Q: A lone arginine is the only positive charge at this site on acyl-CoA thioester hydrolase from Micrococcaceae. A 92-residue minibinder is designed against it.

Target: MSGGVFECPVPVRWSDQDANGHVNNARVVTLLEEIRIAAYLAWLDSTPDSGLPRVVRTLTVDFRRAVHHRGALTGRLWVSRIGGSSFVMQHALVQDGIPVVTAEATVVQLEPDHSRSRPLEADLRGILESVHRPGVTAAADARPTTDSTD

Starting binder: DKDIQFSLYLIPYKFSGKEEKMVVILYIRRKGEPEKLIYGKKFDPNSPEEIKKVLEEIIEELKKNGAKKPNKFYYVDKENKELAELFLKELQ

Predicted structure:
């Protein structure tokens, strides 16, 4: 079963640029987090601090092209894997129709004291299943059709 | 007060290519501390009742945190100028 994709425009501020006129890589990581926050509000009408803690355990980011502070930037987000206490979120940043950044975050549900993981809550699991695209990664979707063999 | 920043974001979103509600997010950042989300909500930007409720809740959160208005206002694109202008006017 294939789930839906969350999509939103991503604001890039003048202050986000580095000395090279590009969005700083550390700022890109913050933009990815902001996409996740927007998605959680859209899905659960909740904030990161309003329920049981969820943390990013791992984050892998592929900076495929520089992100420019001008030009339309769109974020896309879905879930590629749902575990017992964790799930994997796939992110794509698309600027002017070109995938410029892809990312994969493993998110873990924790106990309130952060001591250990715990099972995903049923309402969260239900929503994650609605956006679940099993095995579909942002990296694979972003590969150009005109690779070196063409 | 100069050591406290309030940032408000208005972000439209789509799910599976379909229209699209709005998310509003309010952050606070105190000097020397990480930025913290203090209010977030999805709402229908075509519903005057939901817009009014969201504005009232934002005003209340600002008051709880010692402010009357956000220091920074970010909206995601200029296509929604009418809504952004309404929020700017009501939160002045």
């Amino acid at each position: 079963m294939s789930g839906g994709v969350f999509e939103c425009p991503v604001p890039v501020r003048w202050s986000d640029q580095d000395a090279n006129g590009h969005v700083n890589n550390a700022r890109v990581v913050t933009l990815l987090e902001e996409i996740r926050i927007a998605a959680y509000l859209a899905w659960l009408d909740s904030t990161p601090d309003s329920g049981l803690p969820r943390v990013v355990r791992t984050l892998t980011v592929d900076f495929r092209r520089a992100v420019h502070h001008r030009g339309a930037l769109t974020g896309r987000l879905w879930v590629s894997r749902i575990g017992g206490s964790s799930f994997v979120m796939q992110h794509a940043l698309v600027q002017d129709g070109i995938p410029v950044v892809t990312a994969e975050a493993t998110v873990v549900q924790l106990e309130p004291d952060h001591s250990r993981s715990r099972p995903l809550e049923a309402d969260l699991r239900g929503i994650l299943e609605s956006v679940h695209r099993p095995g579909v990664t942002a990296a694979a979707d972003a590969r150009p059709t005109t690779d070196s063999t063409d | 007060d100069k050591d406290i920043q309030f940032s408000l974001y208005l972000i439209p979103y789509k799910f599976s290519g379909k229209e699209e509600k709005m998310v509003v997010i309010l952050y606070i950042r105190r000097k020397g501390e990480p930025e913290k989300l203090i209010y977030g909500k999805k709402f229908d930007p075509n519903s005057p009742e939901e817009i009014k409720k969201v504005l009232e809740e934002i005003i209340e959160e600002l008051k709880k945190n010692g402010a009357k208005k956000p220091n920074k206002f970010y909206y995601v694109d200029k296509e929604n100028k009418e809504l952004a202008e309404l929020f700017l006017k009501e939160l002045q």

How do they meet?

A: The binder's first strand runs along the target from Val5 to that arginine, Arg13, while its second and third strands cover the helix bearing target Leu41 and Ala42. All structures and outcomes here are computed, with nothing measured.

Q: The first trial makes F15W and K42R. Binder Phe15, in the first strand, touches target Gly4, Val5 and Val131. Lys42, in the third, lies against target Ala42 and Asp45, hydrogen-bonding to both. What happens?

A: The modelled interaction gets stronger, and this becomes the baseline, the best design so far. Trp15 reaches target Phe6, Trp43 and Ile127, while Arg42 adds a hydrogen bond to the target's Trp43 backbone. Binder Lys41 now meets target Asp45, although binder Ser16 loses its backbone bond to Val5. A larger ring and an extra hydrogen bond could both help.

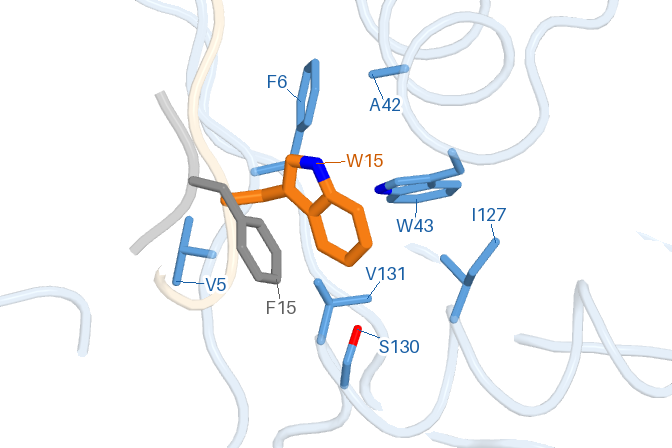
F15W near target Phe6, Trp43 and Ile127, with the old side chain gray, the new one orange and target residues blue. These views use one predicted model apiece and draw its polar contacts as dashes; only those that persist from model to model count as bonds in the text.

Q: What about K14Q with K41P? Binder Lys14 pairs backbone to backbone with target Glu7, and Lys41 forms a salt bridge with target Asp45.

A: This is a far poorer predicted binder, with no reliable placement on the target. Proline is the likelier cause, since it removes the charge and lacks the backbone NH that strands use for pairing.

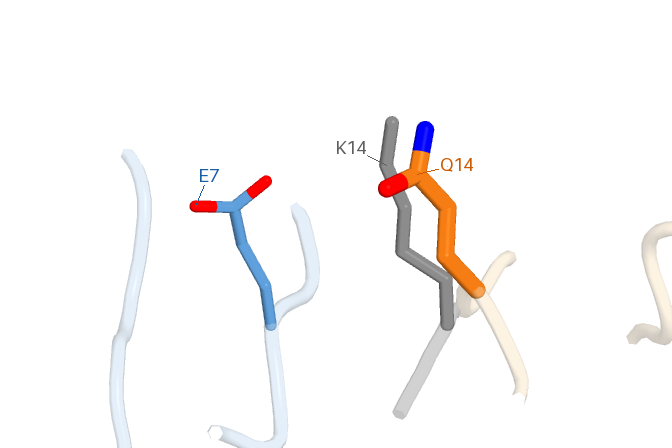
K14Q beside target Glu7, with the variant laid onto the earlier design's pose.

Q: And K14E, at that same backbone pairing, with Y74F? Binder Tyr74, in the fourth strand, rests against target Arg13.

A: Predicted binding is about the same, so the baseline stays. Glu14 keeps the backbone bond despite the like charge of target Glu7, and Phe74 makes no lasting contact. Position 14 appears to work mainly through its backbone, and the Tyr74 contact looks dispensable.

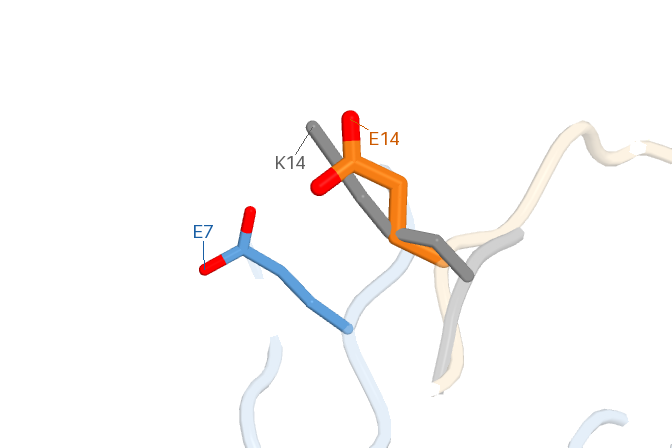
K14E beside target Glu7.

Q: Next come P12L and L37I. Binder Pro12 sits against target Pro9, and Leu37, in the third strand, against target Thr47.

A: The modelled interaction gets much weaker. Leu12 only grazes target Glu7, Cys8 and Pro9, whereas binder Ile37 touches target Ile37, Thr47 and Pro48. The loss probably lies at position 12, where proline's compact ring may both fit the target and shape the strand.

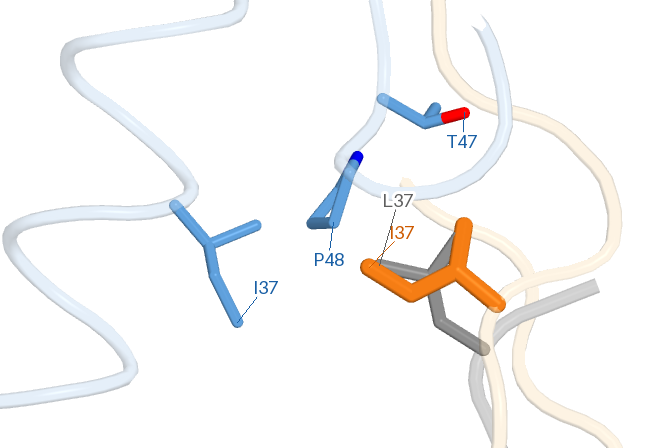
L37I among target Ile37, Thr47 and Pro48.

Q: How do G40V and R42K fare? Binder Gly40 just brushes target Leu41 and Thr47, and Arg42 bonds to the target backbone at Ala42 and Trp43.

A: They are predicted to destabilize the complex greatly, leaving no trustworthy pose. Valine may crowd a spot where glycine fits, and lysine offers fewer hydrogen-bond donors than arginine. Either could be responsible.

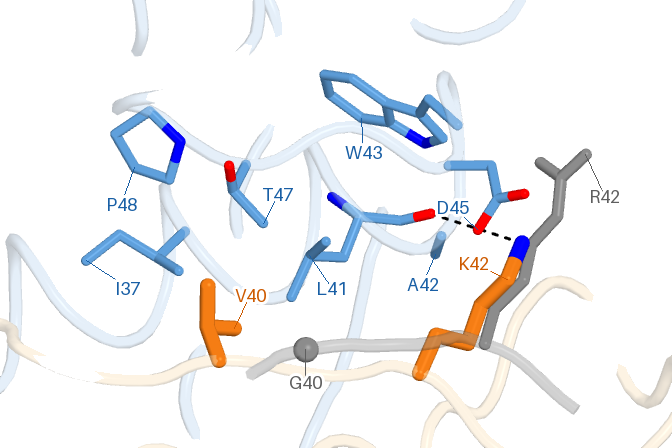
R42K and G40V near target Leu41, Ala42, Trp43, Asp45 and Thr47.

Q: Take Y9R with I25E. Binder Tyr9 touches target Pro11 and hydrogen-bonds to Arg13, while Ile25, in the second strand, leans on target Leu41.

A: The result is a much poorer predicted binder. Arg9 forms a salt bridge with target Glu34 but sits close to the positive target residues Arg13 and Arg27. Glu25 still touches target Leu41, which binder Arg42 no longer does. Repulsion and a charge pressed against a hydrophobic surface plausibly outweigh the new bridge.

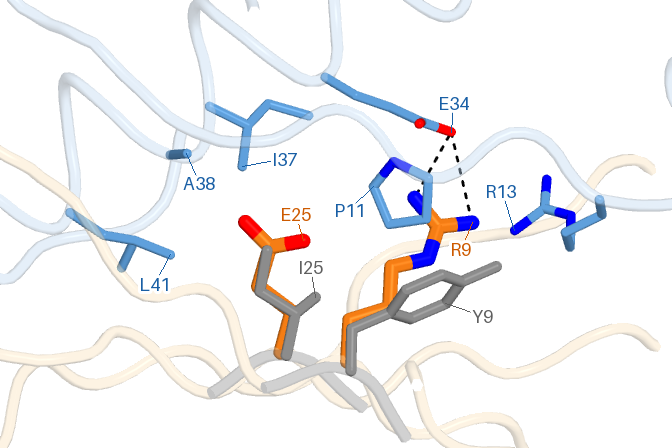
Y9R and I25E near target Pro11, Arg13, Glu34 and Leu41.

Q: Suppose R42K comes with I11V. Binder Ile11 covers target Cys8 and Pro9, and Arg42 has its bonds to the target helix.

A: The modelled interaction weakens sharply. Val11 touches only target Cys8, and Lys42 bonds to the Ala42 backbone but misses Trp43. Binder Val23 also loses target Ala42, and Lys41 its packing against Asp45, though Tyr9 gains packing on Arg13. Two shorter side chains seem to loosen the fit, but their shares cannot be separated.

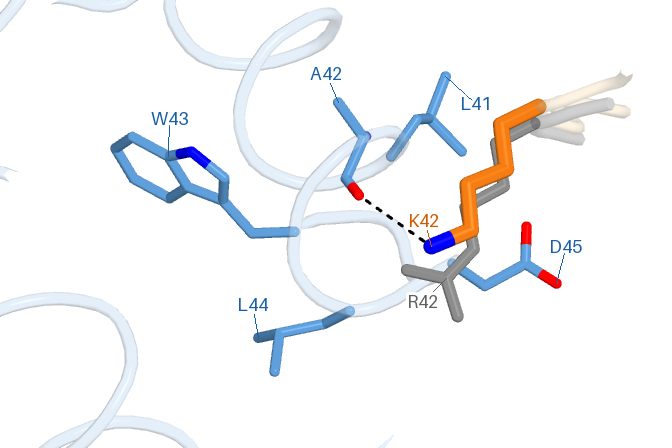
R42K beside target Ala42, Trp43 and Asp45.

Q: What of Y13Q and K14F? Binder Tyr13 lies against target Phe6 and Ala42, next to Lys14's backbone pairing with Glu7.

A: Predicted binding is far weaker, and the binder finds no dependable position. Since position 14 tolerates glutamate, losing the Tyr13 ring from a hydrophobic patch is the likelier reason, though phenylalanine may contribute.

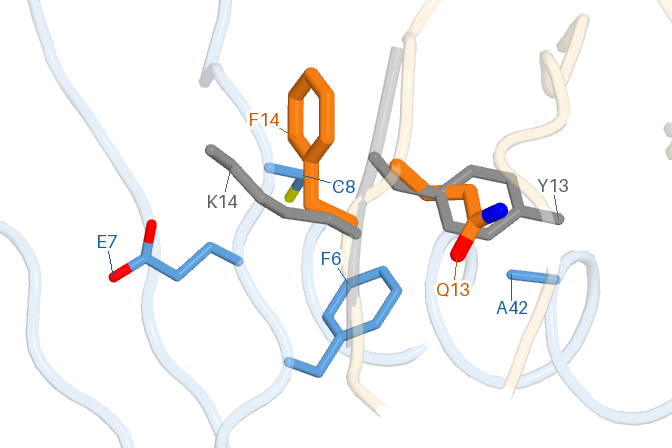
Y13Q and K14F near target Phe6, Glu7, Cys8 and Ala42.

Q: Now I11V is paired with R42Y, changing the binder residues that meet target Cys8 and Pro9 and the backbone of Ala42 and Trp43.

A: The pair is predicted to destabilize the complex severely, and no convincing pose emerges. Tyrosine probably cannot reproduce arginine's hydrogen bonds, but Val11 also appears in an earlier large loss.

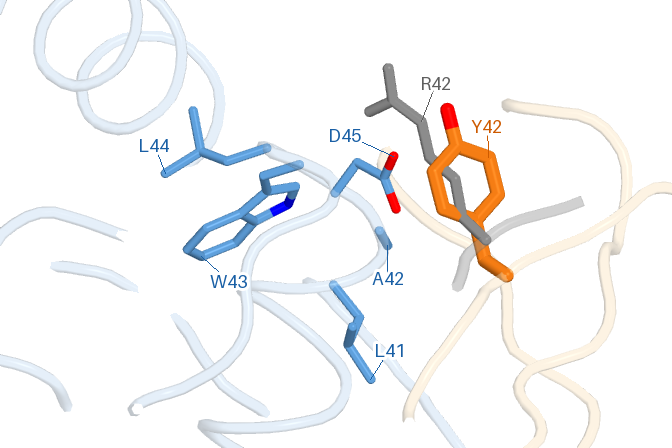
R42Y beside target Ala42, Trp43 and Asp45.

Q: And L37I with L91I? Binder Leu37 touches target Thr47, while Leu91, in the binder's second helix, has no stable contact.

A: The modelled interaction is essentially unchanged, and the baseline stands. Binder Ile37 again reaches target Ile37, Thr47 and Pro48, and Ile91 remains out of contact. L37I thus looks tolerated, which points to P12L as the cause when those two are combined.

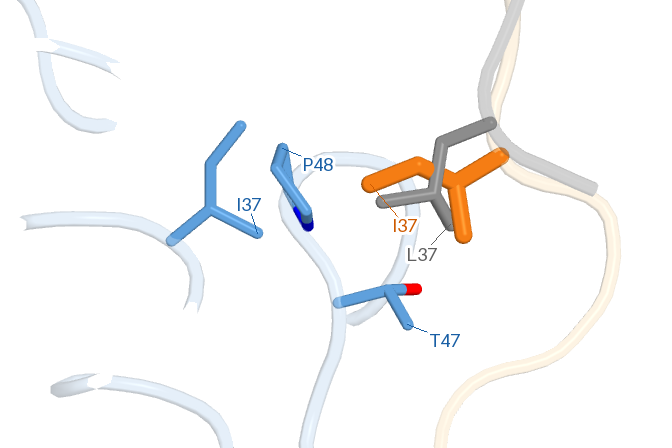
L37I beside target Ile37, Thr47 and Pro48.

Q: Consider R42W and Y74I, replacing the binder's arginine against target Ala42, Trp43 and Asp45, and its tyrosine against Arg13.

A: This gives a far poorer predicted binder whose placement is uncertain. The Tyr74 contact already looks expendable, so suspicion falls on tryptophan, which is bulky and lacks arginine's flexible, charged reach.

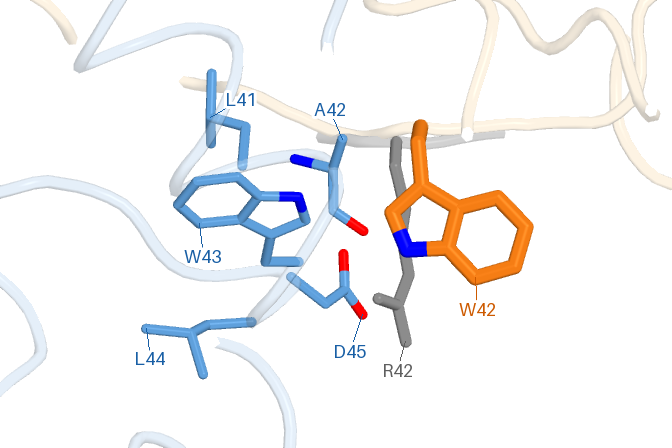
R42W beside target Ala42, Trp43 and Asp45.

Q: What follows from G40H and K41E? Binder Gly40 lightly touches target Leu41 and Thr47, and Lys41 pairs with target Asp45.

A: The modelled interaction gets much weaker, with no credible arrangement of the two chains. Histidine may not fit, and glutamate would turn attraction to target Asp45 into repulsion.

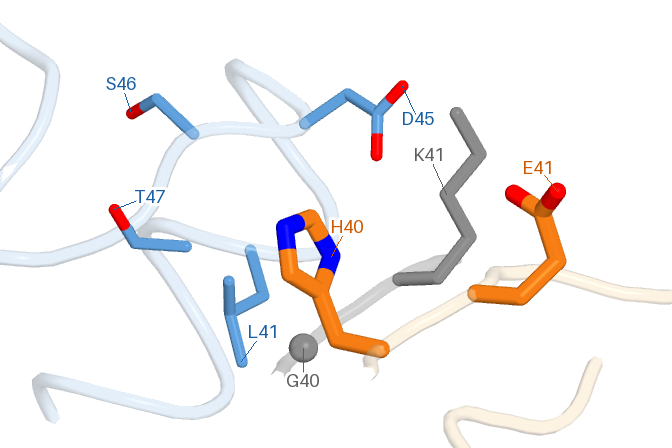
G40H and K41E near target Leu41, Asp45, Ser46 and Thr47.

Q: How about I11R with P12V? Binder Ile11 contacts target Cys8 and Pro9, and Pro12 also meets Pro9.

A: They are predicted to destabilize the complex, though less drastically. Arg11 shifts to target Pro11 and forms a salt bridge with Glu34, while Val12 only skims Cys8 and Pro9. Binder Tyr75 picks up target Pro11, but Val76 loses both target prolines and Arg42 loses Leu41. The bridge apparently cannot repay the lost packing.

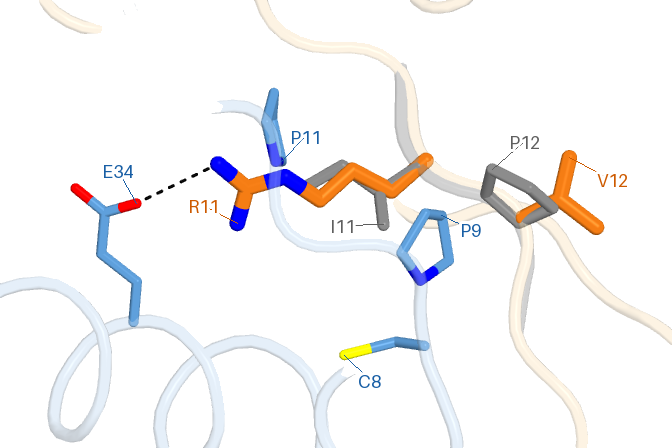
I11R and P12V near target Cys8, Pro9, Pro11 and Glu34.

Q: Another trial combines L37I and V76M. Binder Leu37 touches target Thr47, and Val76, in a loop, rests on target Pro9 and Pro11.

A: This is a better predicted binder and becomes the baseline. Binder Ile37 adds target Ile37 and Pro48, and Met76 keeps both prolines. Binder Tyr9 gains packing on target Arg13, while Arg42 loses Leu41. Because L37I makes little difference alongside L91I, methionine is the likelier source, perhaps by molding to the proline rings, though it is never tried alone.

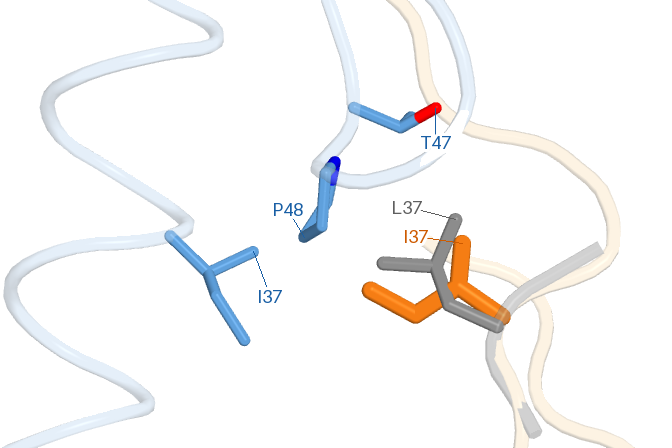
L37I next to target Ile37, Thr47 and Pro48.

Q: And S7E with K72E? Neither binder Ser7, in the first strand, nor Lys72, in the fourth, makes lasting contact with the target.

A: Predicted binding holds about level, so the baseline is kept. Neither glutamate engages the target, which probably explains why the added negative charge matters little.

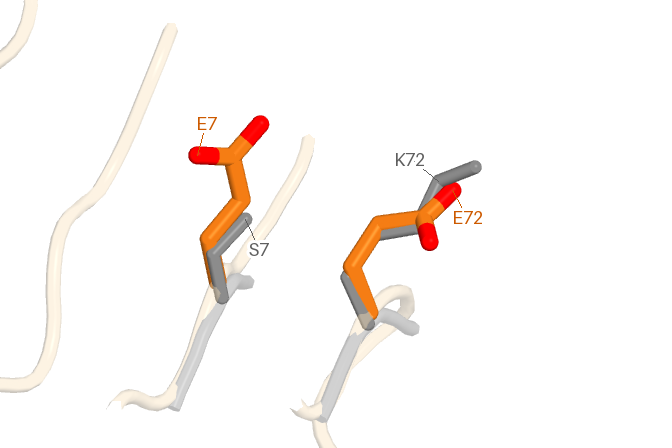
S7E and K72E, with no target residue close enough to be drawn.

Q: Which design is best overall?

A: The one carrying F15W, L37I, K42R and V76M. It is a far better predicted binder than the start, and its interface is modelled with confidence.

Final binder: DKDIQFSLYLIPYKWSGKEEKMVVILYIRRKGEPEKIIYGKRFDPNSPEEIKKVLEEIIEELKKNGAKKPNKFYYMDKENKELAELFLKELQ

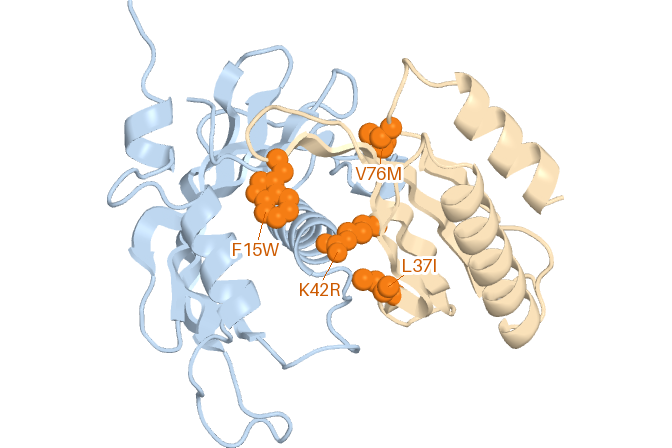
The final complex, with the target pale blue, the binder pale orange and side chains that differ from the start as orange spheres.

Q: What does this target want from a binder?

A: The predictions favor a first strand that pairs with target Glu7 through the backbone of position 14 and presents rings and hydrophobic side chains. That means Tyr9 at target Pro11 and Arg13, Ile11 and Pro12 over the Cys8–Pro9 stretch, Tyr13 at Phe6 and Ala42, and Trp15 at Trp43, Ile127 and Val131.

Elsewhere they favor hydrophobic Val23 and Ile25 over target Leu41, leucine or isoleucine at binder position 37, and Met76 on the target's prolines. The third strand does best with tiny Gly40, positive Lys41 facing target Asp45, and Arg42 bonding to the target helix's backbone. Binder positions 7, 72 and 91 appear more forgiving.

Since the replacements all come in pairs, individual roles remain inferences. Still, the predictions argue against replacing Pro12 or Arg42, enlarging Gly40, putting proline or an acid at binder position 41, and trading hydrophobic packing for a salt bridge to target Glu34.